The target is the Peptidase propeptide and YPEB domain-containing protein.

Target sequence: MVTLRISAVLFATALALSGTGTALAQGCLSPGEARQAVQNGEAISLSQVRGNLPGDVVSAQLCHGGGGLVYVVNVLGAGGKVERLQIDARSGAIAGR

Starting nanobody, numbered sequentially along the chain: EVQLVESGGGVVQPGGSLRLSCAASGFTVSSKVMYWYRQAAGIERELIASILRHGSTYYVDSVKGRFTISRDNSENTMYLQMNSLRAEDTGLYYCASPRRHPSANFEKSYYWGQGTLVTVSS

The predicted pose of the binder on its target:
Amino acid sequence: MVTLRISAVLFATALALSGTGTALAQGCLSPGEARQAVQNGEAISLSQVRGNLPGDVVSAQLCHGGGGLVYVVNVLGAGGKVERLQIDARSGAIAGR
Amino acid sequence: EVQLVESGGGVVQPGGSLRLSCAASGFTVSSKVMYWYRQAAGIERELIASILRHGSTYYVDSVKGRFTISRDNSENTMYLQMNSLRAEDTGLYYCASPRRHPSANFEKSYYWGQGTLVTVSS
Repeated sequence: MVTLRISAVLFATALALSGTGTALAQGCLSPGEARQAVQNGEAISLSQVRGNLPGDVVSAQLCHGGGGLVYVVNVLGAGGKVERLQIDARSGAIAGR
Repeated sequence: EVQLVESGGGVVQPGGSLRLSCAASGFTVSSKVMYWYRQAAGIERELIASILRHGSTYYVDSVKGRFTISRDNSENTMYLQMNSLRAEDTGLYYCASPRRHPSANFEKSYYWGQGTLVTVSS
């Protein structure tokens, strides 16, 4: 009896657009494109971002980042200072500043 | 005061399993998004998994299918079940949760635990 389970991990090569050093500020999605990215499972919804982020979100926009889709958010931080954060759109993690 | 304490790390052979725990105090583990990060020697911390307030999970590709993040509200503890461990999984594992008010410093935007060491070696 031969039971062979071959797990072929096929890497789908995602073509990442190589950008210059300011790629995070460029290539933001339109509202329709952002809705489609959420529907396709490429990003968590904006309501999930708002519900899981620290602070009060003042604004948010889904954009292309160096490692995939990110939400660029402005949040109200301590002392009333607005902080600009990037949130990985799949994981919900703060990506960096 | 928020505190996070990781445990469950150790030495294991390739193909083995470990379950990490992150005991939380100062908040309920289901009330905030929580994360597992890993830091290998000479590398910056990397996100490996997250669990959102409503239970949606995310895994980086290198651990997807092998690691499972979960929470137990009765113990106020988050877990990372790690199966089919590989040498490249060796590192210091941290749990993290966002602070209420983010700061300009990335590391100060989270509460962090002290980390628990996982070593995968034959």

All structures here are computed, and every change in binding is a prediction rather than a measurement.

Round 1 makes A104L in the nanobody's CDR3, and the result is a predicted loss. Leucine offers more hydrophobic surface than alanine, but neither version is placed reliably on the target, so no contact explains the difference. The starting design remains the parent, the best design so far and the one that receives the next mutation.

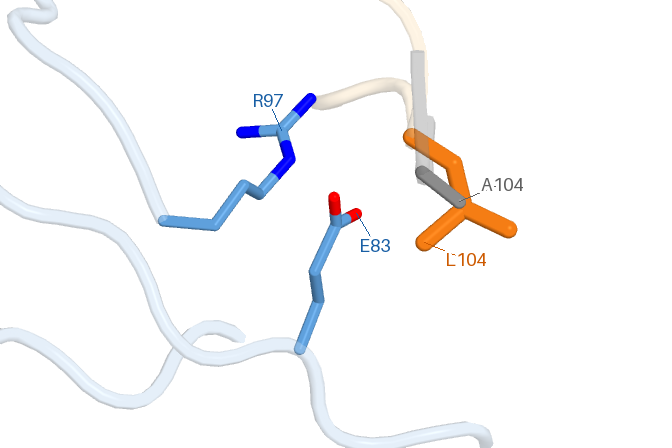
A104L near target E83 and R97, with the old side chain gray, the new one orange and target residues blue. Each close-up shows one of several predicted models, with close polar atoms joined by dashes; a bond that most other predictions lack is treated as absent in the text.

In round 2, V33T in CDR1 also gives a predicted loss. Threonine keeps valine's branched shape while trading a methyl for a hydroxyl. With the docking uncertain before and after, we cannot say what that hydroxyl faces.

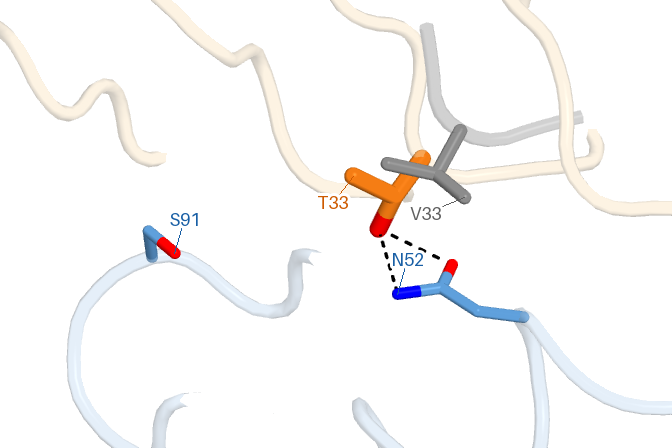
V33T with target residues N52 and S91.

Round 3 tries Y110A in CDR3 and is predicted to lose binding. The mutation strips away an aromatic ring and its hydroxyl, but neither model is settled enough to assign them a partner.

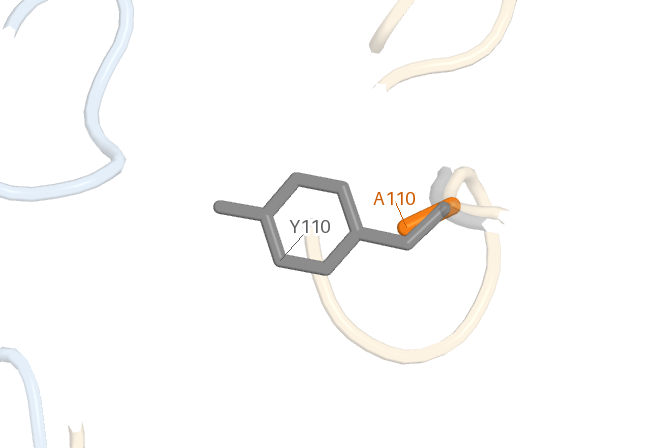
Y110A, with the old binder laid onto the new pose and no target residue close enough to draw.

Round 4 combines V33Y+Y35W, for a predicted loss. Both CDR1 side chains grow, yet the extra aromatic surface brings no dependable binding mode, and the two effects cannot be separated.

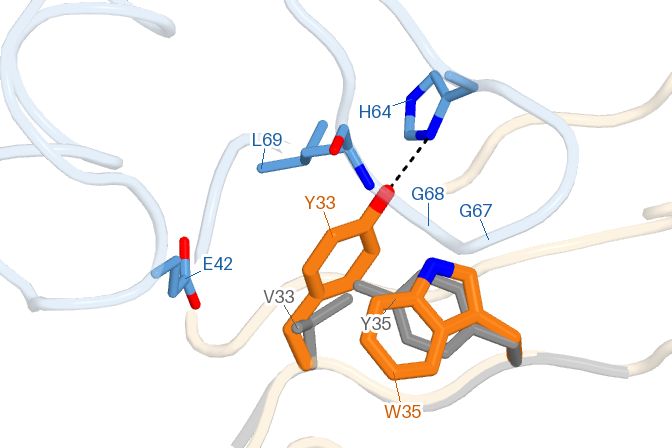
V33Y+Y35W near target E42, H64, G67, G68 and L69, with the old binder laid onto the new pose.

R100T, in round 5, comes out as a predicted loss. A long, positively charged CDR3 side chain becomes short and neutral. The complex is still poorly defined, so whether charge or reach matters is open.

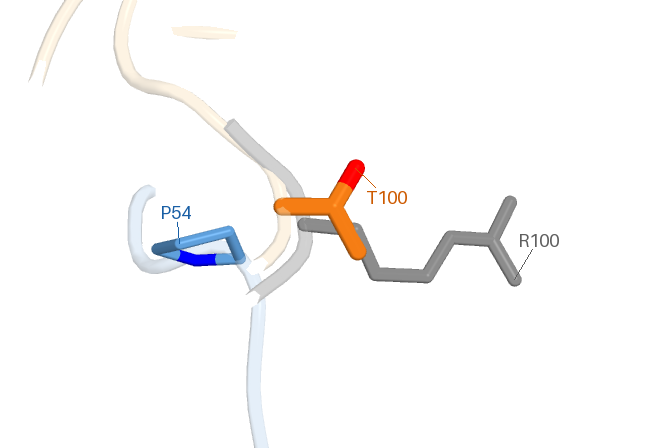
R100T beside target P54.

Round 6 brings R99M+P102Q, and predicted binding falls. CDR3 gives up a positive charge and a proline that restricts its backbone, though there are no trustworthy contacts to connect either change to the loss.

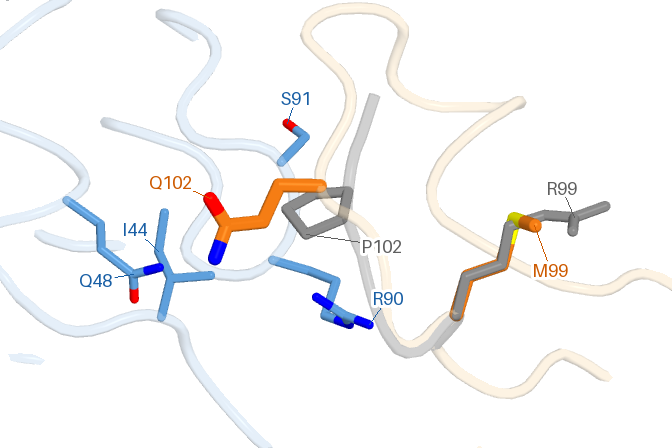
R99M+P102Q near target I44, Q48, R90 and S91, with the old binder laid onto the new pose.

With S103R+A104S, round 7 yields a predicted loss. This stretch of CDR3 becomes more polar and more positive, and the nanobody's placement stays unresolved. The parent is still the starting design.

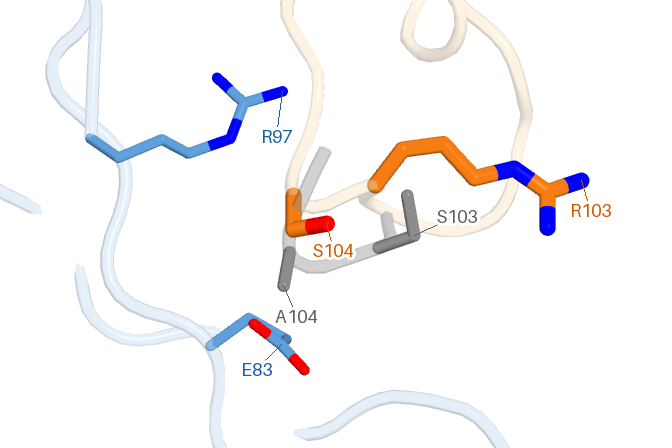
S103R+A104S with target E83 and R97.

Round 8 makes F106R in CDR3, a predicted gain that becomes the new parent. The nanobody now has a credible position on the target, in which its R106 only grazes target I94. So slight a contact hardly explains the gain. One possibility is that a flexible, charged side chain suits a partly exposed position better than a phenyl ring does.

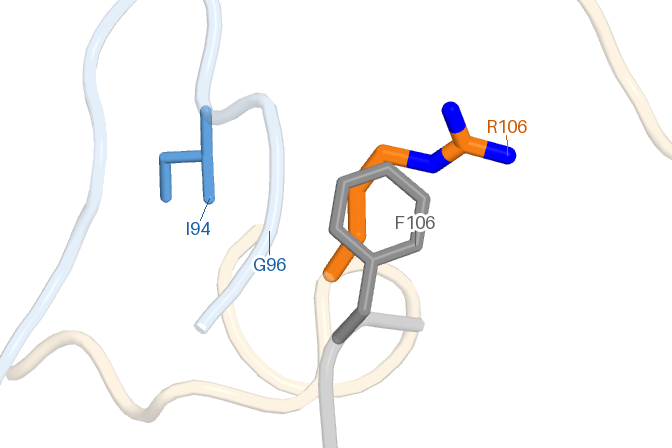
F106R alongside target I94 and G96.

Y110I follows in round 9, with a large predicted loss. In the parent, binder Y110 lies against target I94 and hydrogen bonds to its backbone. With isoleucine there, the model no longer settles on a docking arrangement. Hydrophobic character alone seems insufficient, and the site probably needs tyrosine's flat ring, its reach or its hydrogen bonding.

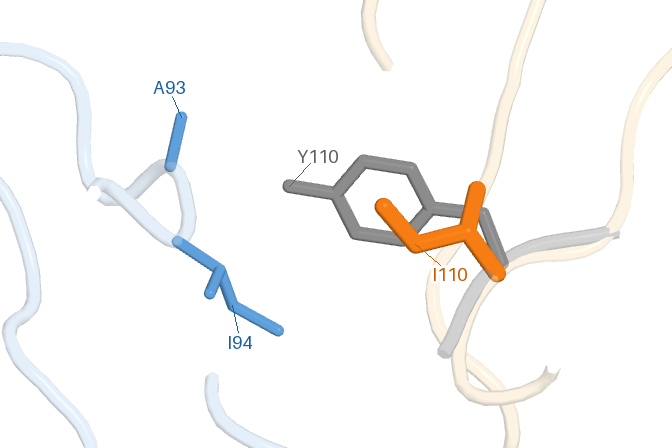
Y110I near target A93 and I94, with the variant laid onto the earlier design's pose.

Round 10 pairs Y58W+S109T and returns a predicted loss. The parent's Y58, in CDR2, rests against target R90 and S91, while its S109, in CDR3, just brushes target I94. The variant has no reliable placement. The larger indole may fit poorly against that target loop, but the threonine could also contribute.

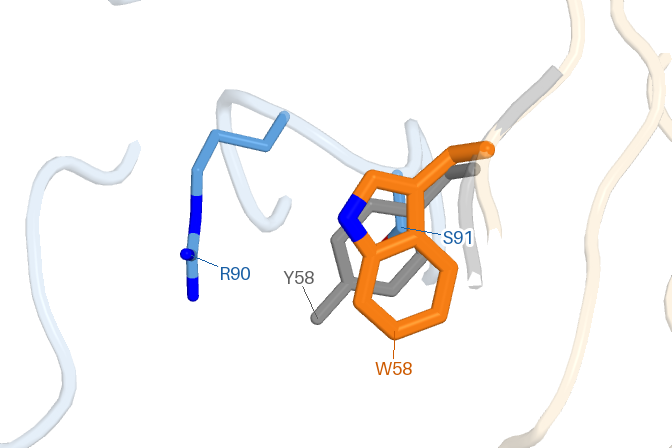
Y58W with target R90 and S91.

Round 11 introduces V33P+Y35F, giving a large predicted gain, and both mutations pass into the parent. Binder V33 contacts target N52 and hydrogen bonds to it through its own backbone; proline, which has no amide hydrogen, keeps only the packing. Similarly, binder F35 stays against target G92 and A93 but lacks tyrosine's hydrogen bond to the G92 backbone. Elsewhere, binder S50 picks up packing against target S91, and binder R53 loses its packing against target G51.

Predicted binding thus improves even as both mutated residues give up hydrogen bonds. Such bonds can be worth little when their partners must first shed water, and proline may hold CDR1 in a useful shape. Both ideas are inferences, and this round cannot divide the credit between the mutations.

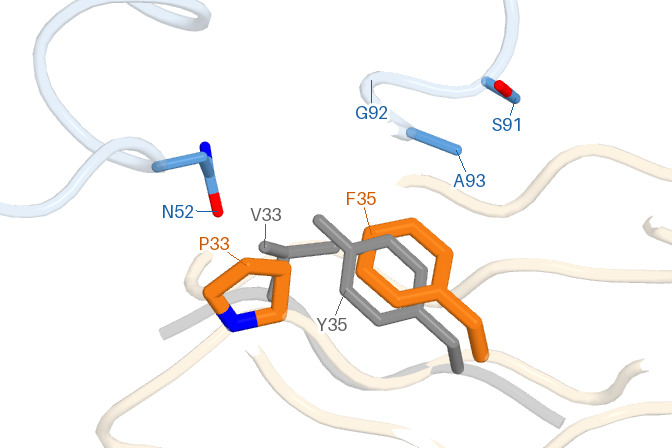
V33P+Y35F with target N52, S91, G92 and A93.

In round 12, L52N+S109E produces a large predicted loss. The parent's L52, in CDR2, nestles against target I44 and N52, whereas its S109 makes only glancing contact with target I94. The variant's docking becomes uncertain. Putting a polar amide where leucine meets isoleucine is a plausible cause, although the new negative charge at binder position 109 cannot be excluded.

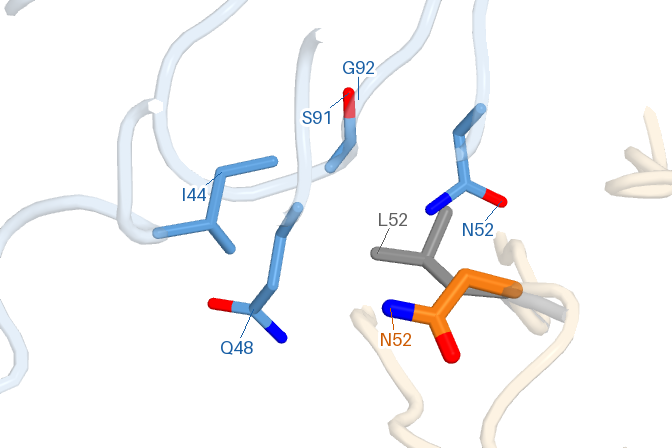
L52N near target I44, Q48, N52, S91 and G92, with the variant laid onto the earlier design's pose.

Round 13 tests S56R in CDR2, and predicted binding is essentially unchanged. The serine skims target Q48, while the longer arginine lies against target I44. That added contact may be offset by the cost of ordering a flexible side chain. The parent keeps S56.

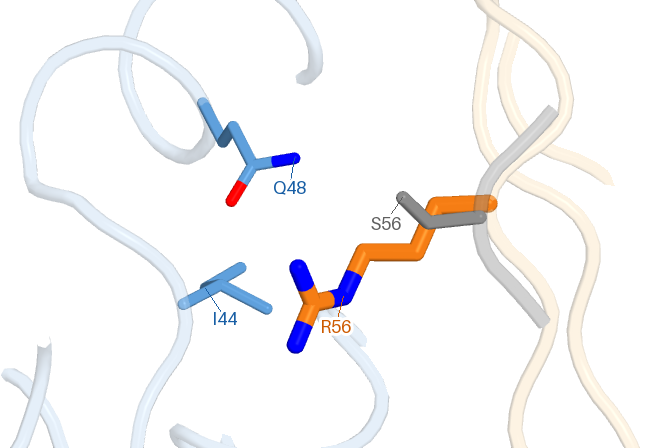
S56R with target I44 and Q48.

P33I, in round 14, brings a large predicted loss. The proline sits against target N52, but the isoleucine contacts target E42 and L69, with a hydrogen bond from its backbone to E42. These new partners reflect a different docking of the whole nanobody. Since valine also allows the N52 contact, proline is not strictly required for it; isoleucine may be too bulky there, as well as lacking proline's rigidity.

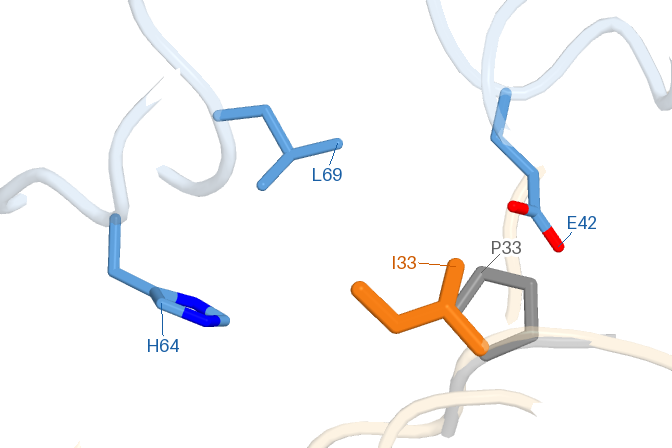
P33I near target E42, H64 and L69, with the old binder laid onto the new pose.

Round 15 makes L52V, and the predicted loss is large. The parent's leucine spans target I44 and N52, while the valine variant cannot be placed with confidence. Valine is still hydrophobic, but it is shorter and branches closer to the backbone. This single mutation suggests that leucine's reach and shape matter, which also fits the result with asparagine in round 12.

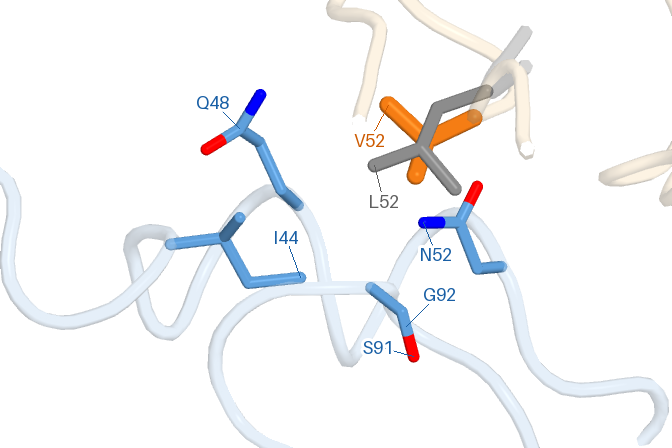
L52V with target I44, Q48, N52, S91 and G92.

Round 16 puts P98M into CDR3, for a predicted gain, and the methionine is carried forward. Where the proline touches target P54, the methionine lies against target L53 and I94. Its long, flexible, nonpolar side chain probably fits the surface formed by these two aliphatic residues in a way the compact ring cannot. Freeing the backbone from proline's constraint may help too.

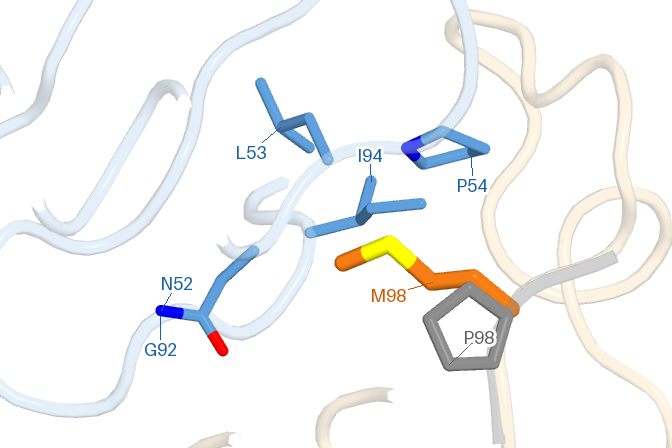
P98M among target N52, L53, P54, G92 and I94.

For R106S+S109T, round 17 shows a predicted loss. In the current parent, R106 is packed against target I94, and serine in its place holds no persistent contact. Binder T109 meets I94 more fully than S109 does. The exchange suggests that threonine's added packing cannot replace that of the long arginine side chain, though neither mutation is tested alone.

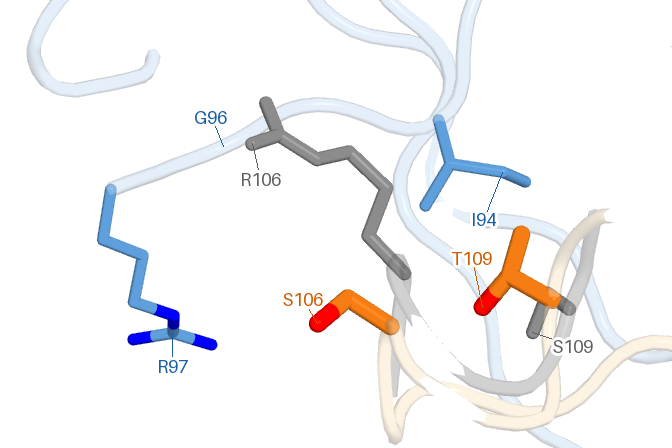
R106S+S109T with target I94, G96 and R97.

Round 18 tries S109Y and gives a large predicted loss. Locally, the tyrosine makes more contact, lying against target L85 and I94 where serine scarcely reaches I94. But binder R106 loses its packing against I94, and binder S50 loses its packing against target S91. The ring appears to make room for itself at the expense of the surrounding interface.

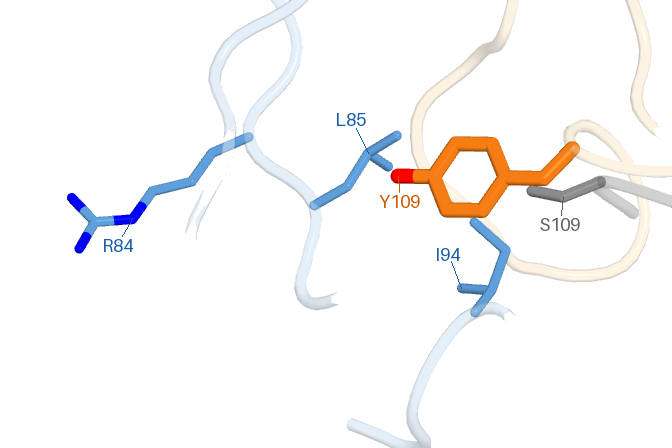
S109Y with target R84, L85 and I94.

Round 19 restores two starting residues with F35Y+R106F, at a predicted loss, so the parent stands. Binder Y35 regains its hydrogen bond to the backbone of target G92 and still contacts G92 and A93. Binder F106 lies against target G96, whereas the arginine lies against I94. The result supports keeping F35 and R106 as a pair, without showing which matters more.

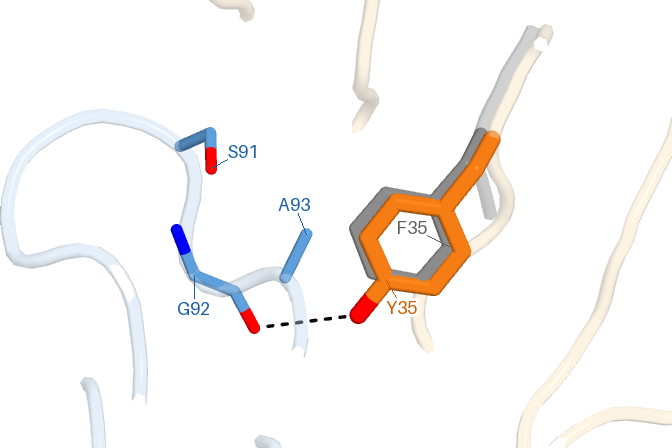
F35Y with target S91, G92 and A93.

The best design overall comes from round 16 and carries V33P+Y35F+P98M+F106R. It shows a large predicted gain over the start, and its interface is modelled with confidence.

Final sequence: EVQLVESGGGVVQPGGSLRLSCAASGFTVSSKPMFWYRQAAGIERELIASILRHGSTYYVDSVKGRFTISRDNSENTMYLQMNSLRAEDTGLYYCASMRRHPSANREKSYYWGQGTLVTVSS

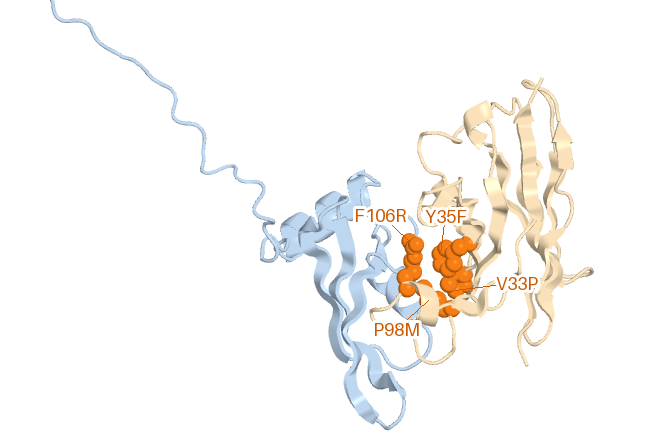
The whole final complex, with the target pale blue, the binder pale orange and the side chains that differ from the start as orange spheres.

The predictions favor a binder that covers two neighboring patches of the target: the loop from R90 to I94, and the surface around I44 and G51 to P54. Target I94 is a hub, met by binder M98, R106 and Y110. The preferred side chains are long and nonpolar at 98, where methionine also reaches target L53, arginine over phenylalanine at 106, and tyrosine at 110, which combines packing with a hydrogen bond to the target backbone. Along the same loop, binder F35 lays an aromatic ring over target G92 and A93, and binder Y58 lies against target R90 and S91, hydrogen bonding to R90.

On the other patch, the models favor a compact proline at binder position 33 against target N52, and the full length of leucine at binder position 52 against target I44 and N52. Binder P102 adds contact with target P54 and L85. Several other binder residues take part without their preferences being tested: framework L47 touches target A93, S50 hydrogen bonds to the backbone of target S91, R53 hydrogen bonds to target G51 and N52, and H101 rests on target G77 and A78.

On the binder, the predictions tolerate serine or arginine at 56 and favor leaving a small serine at 109. They argue against shortening L52, replacing the ring of Y110, putting isoleucine at 33 or crowding 109 with tyrosine. An extra hydrogen bond or local contact is not enough by itself: predicted binding is best when the packing around target N52, S91 and I94 is preserved together.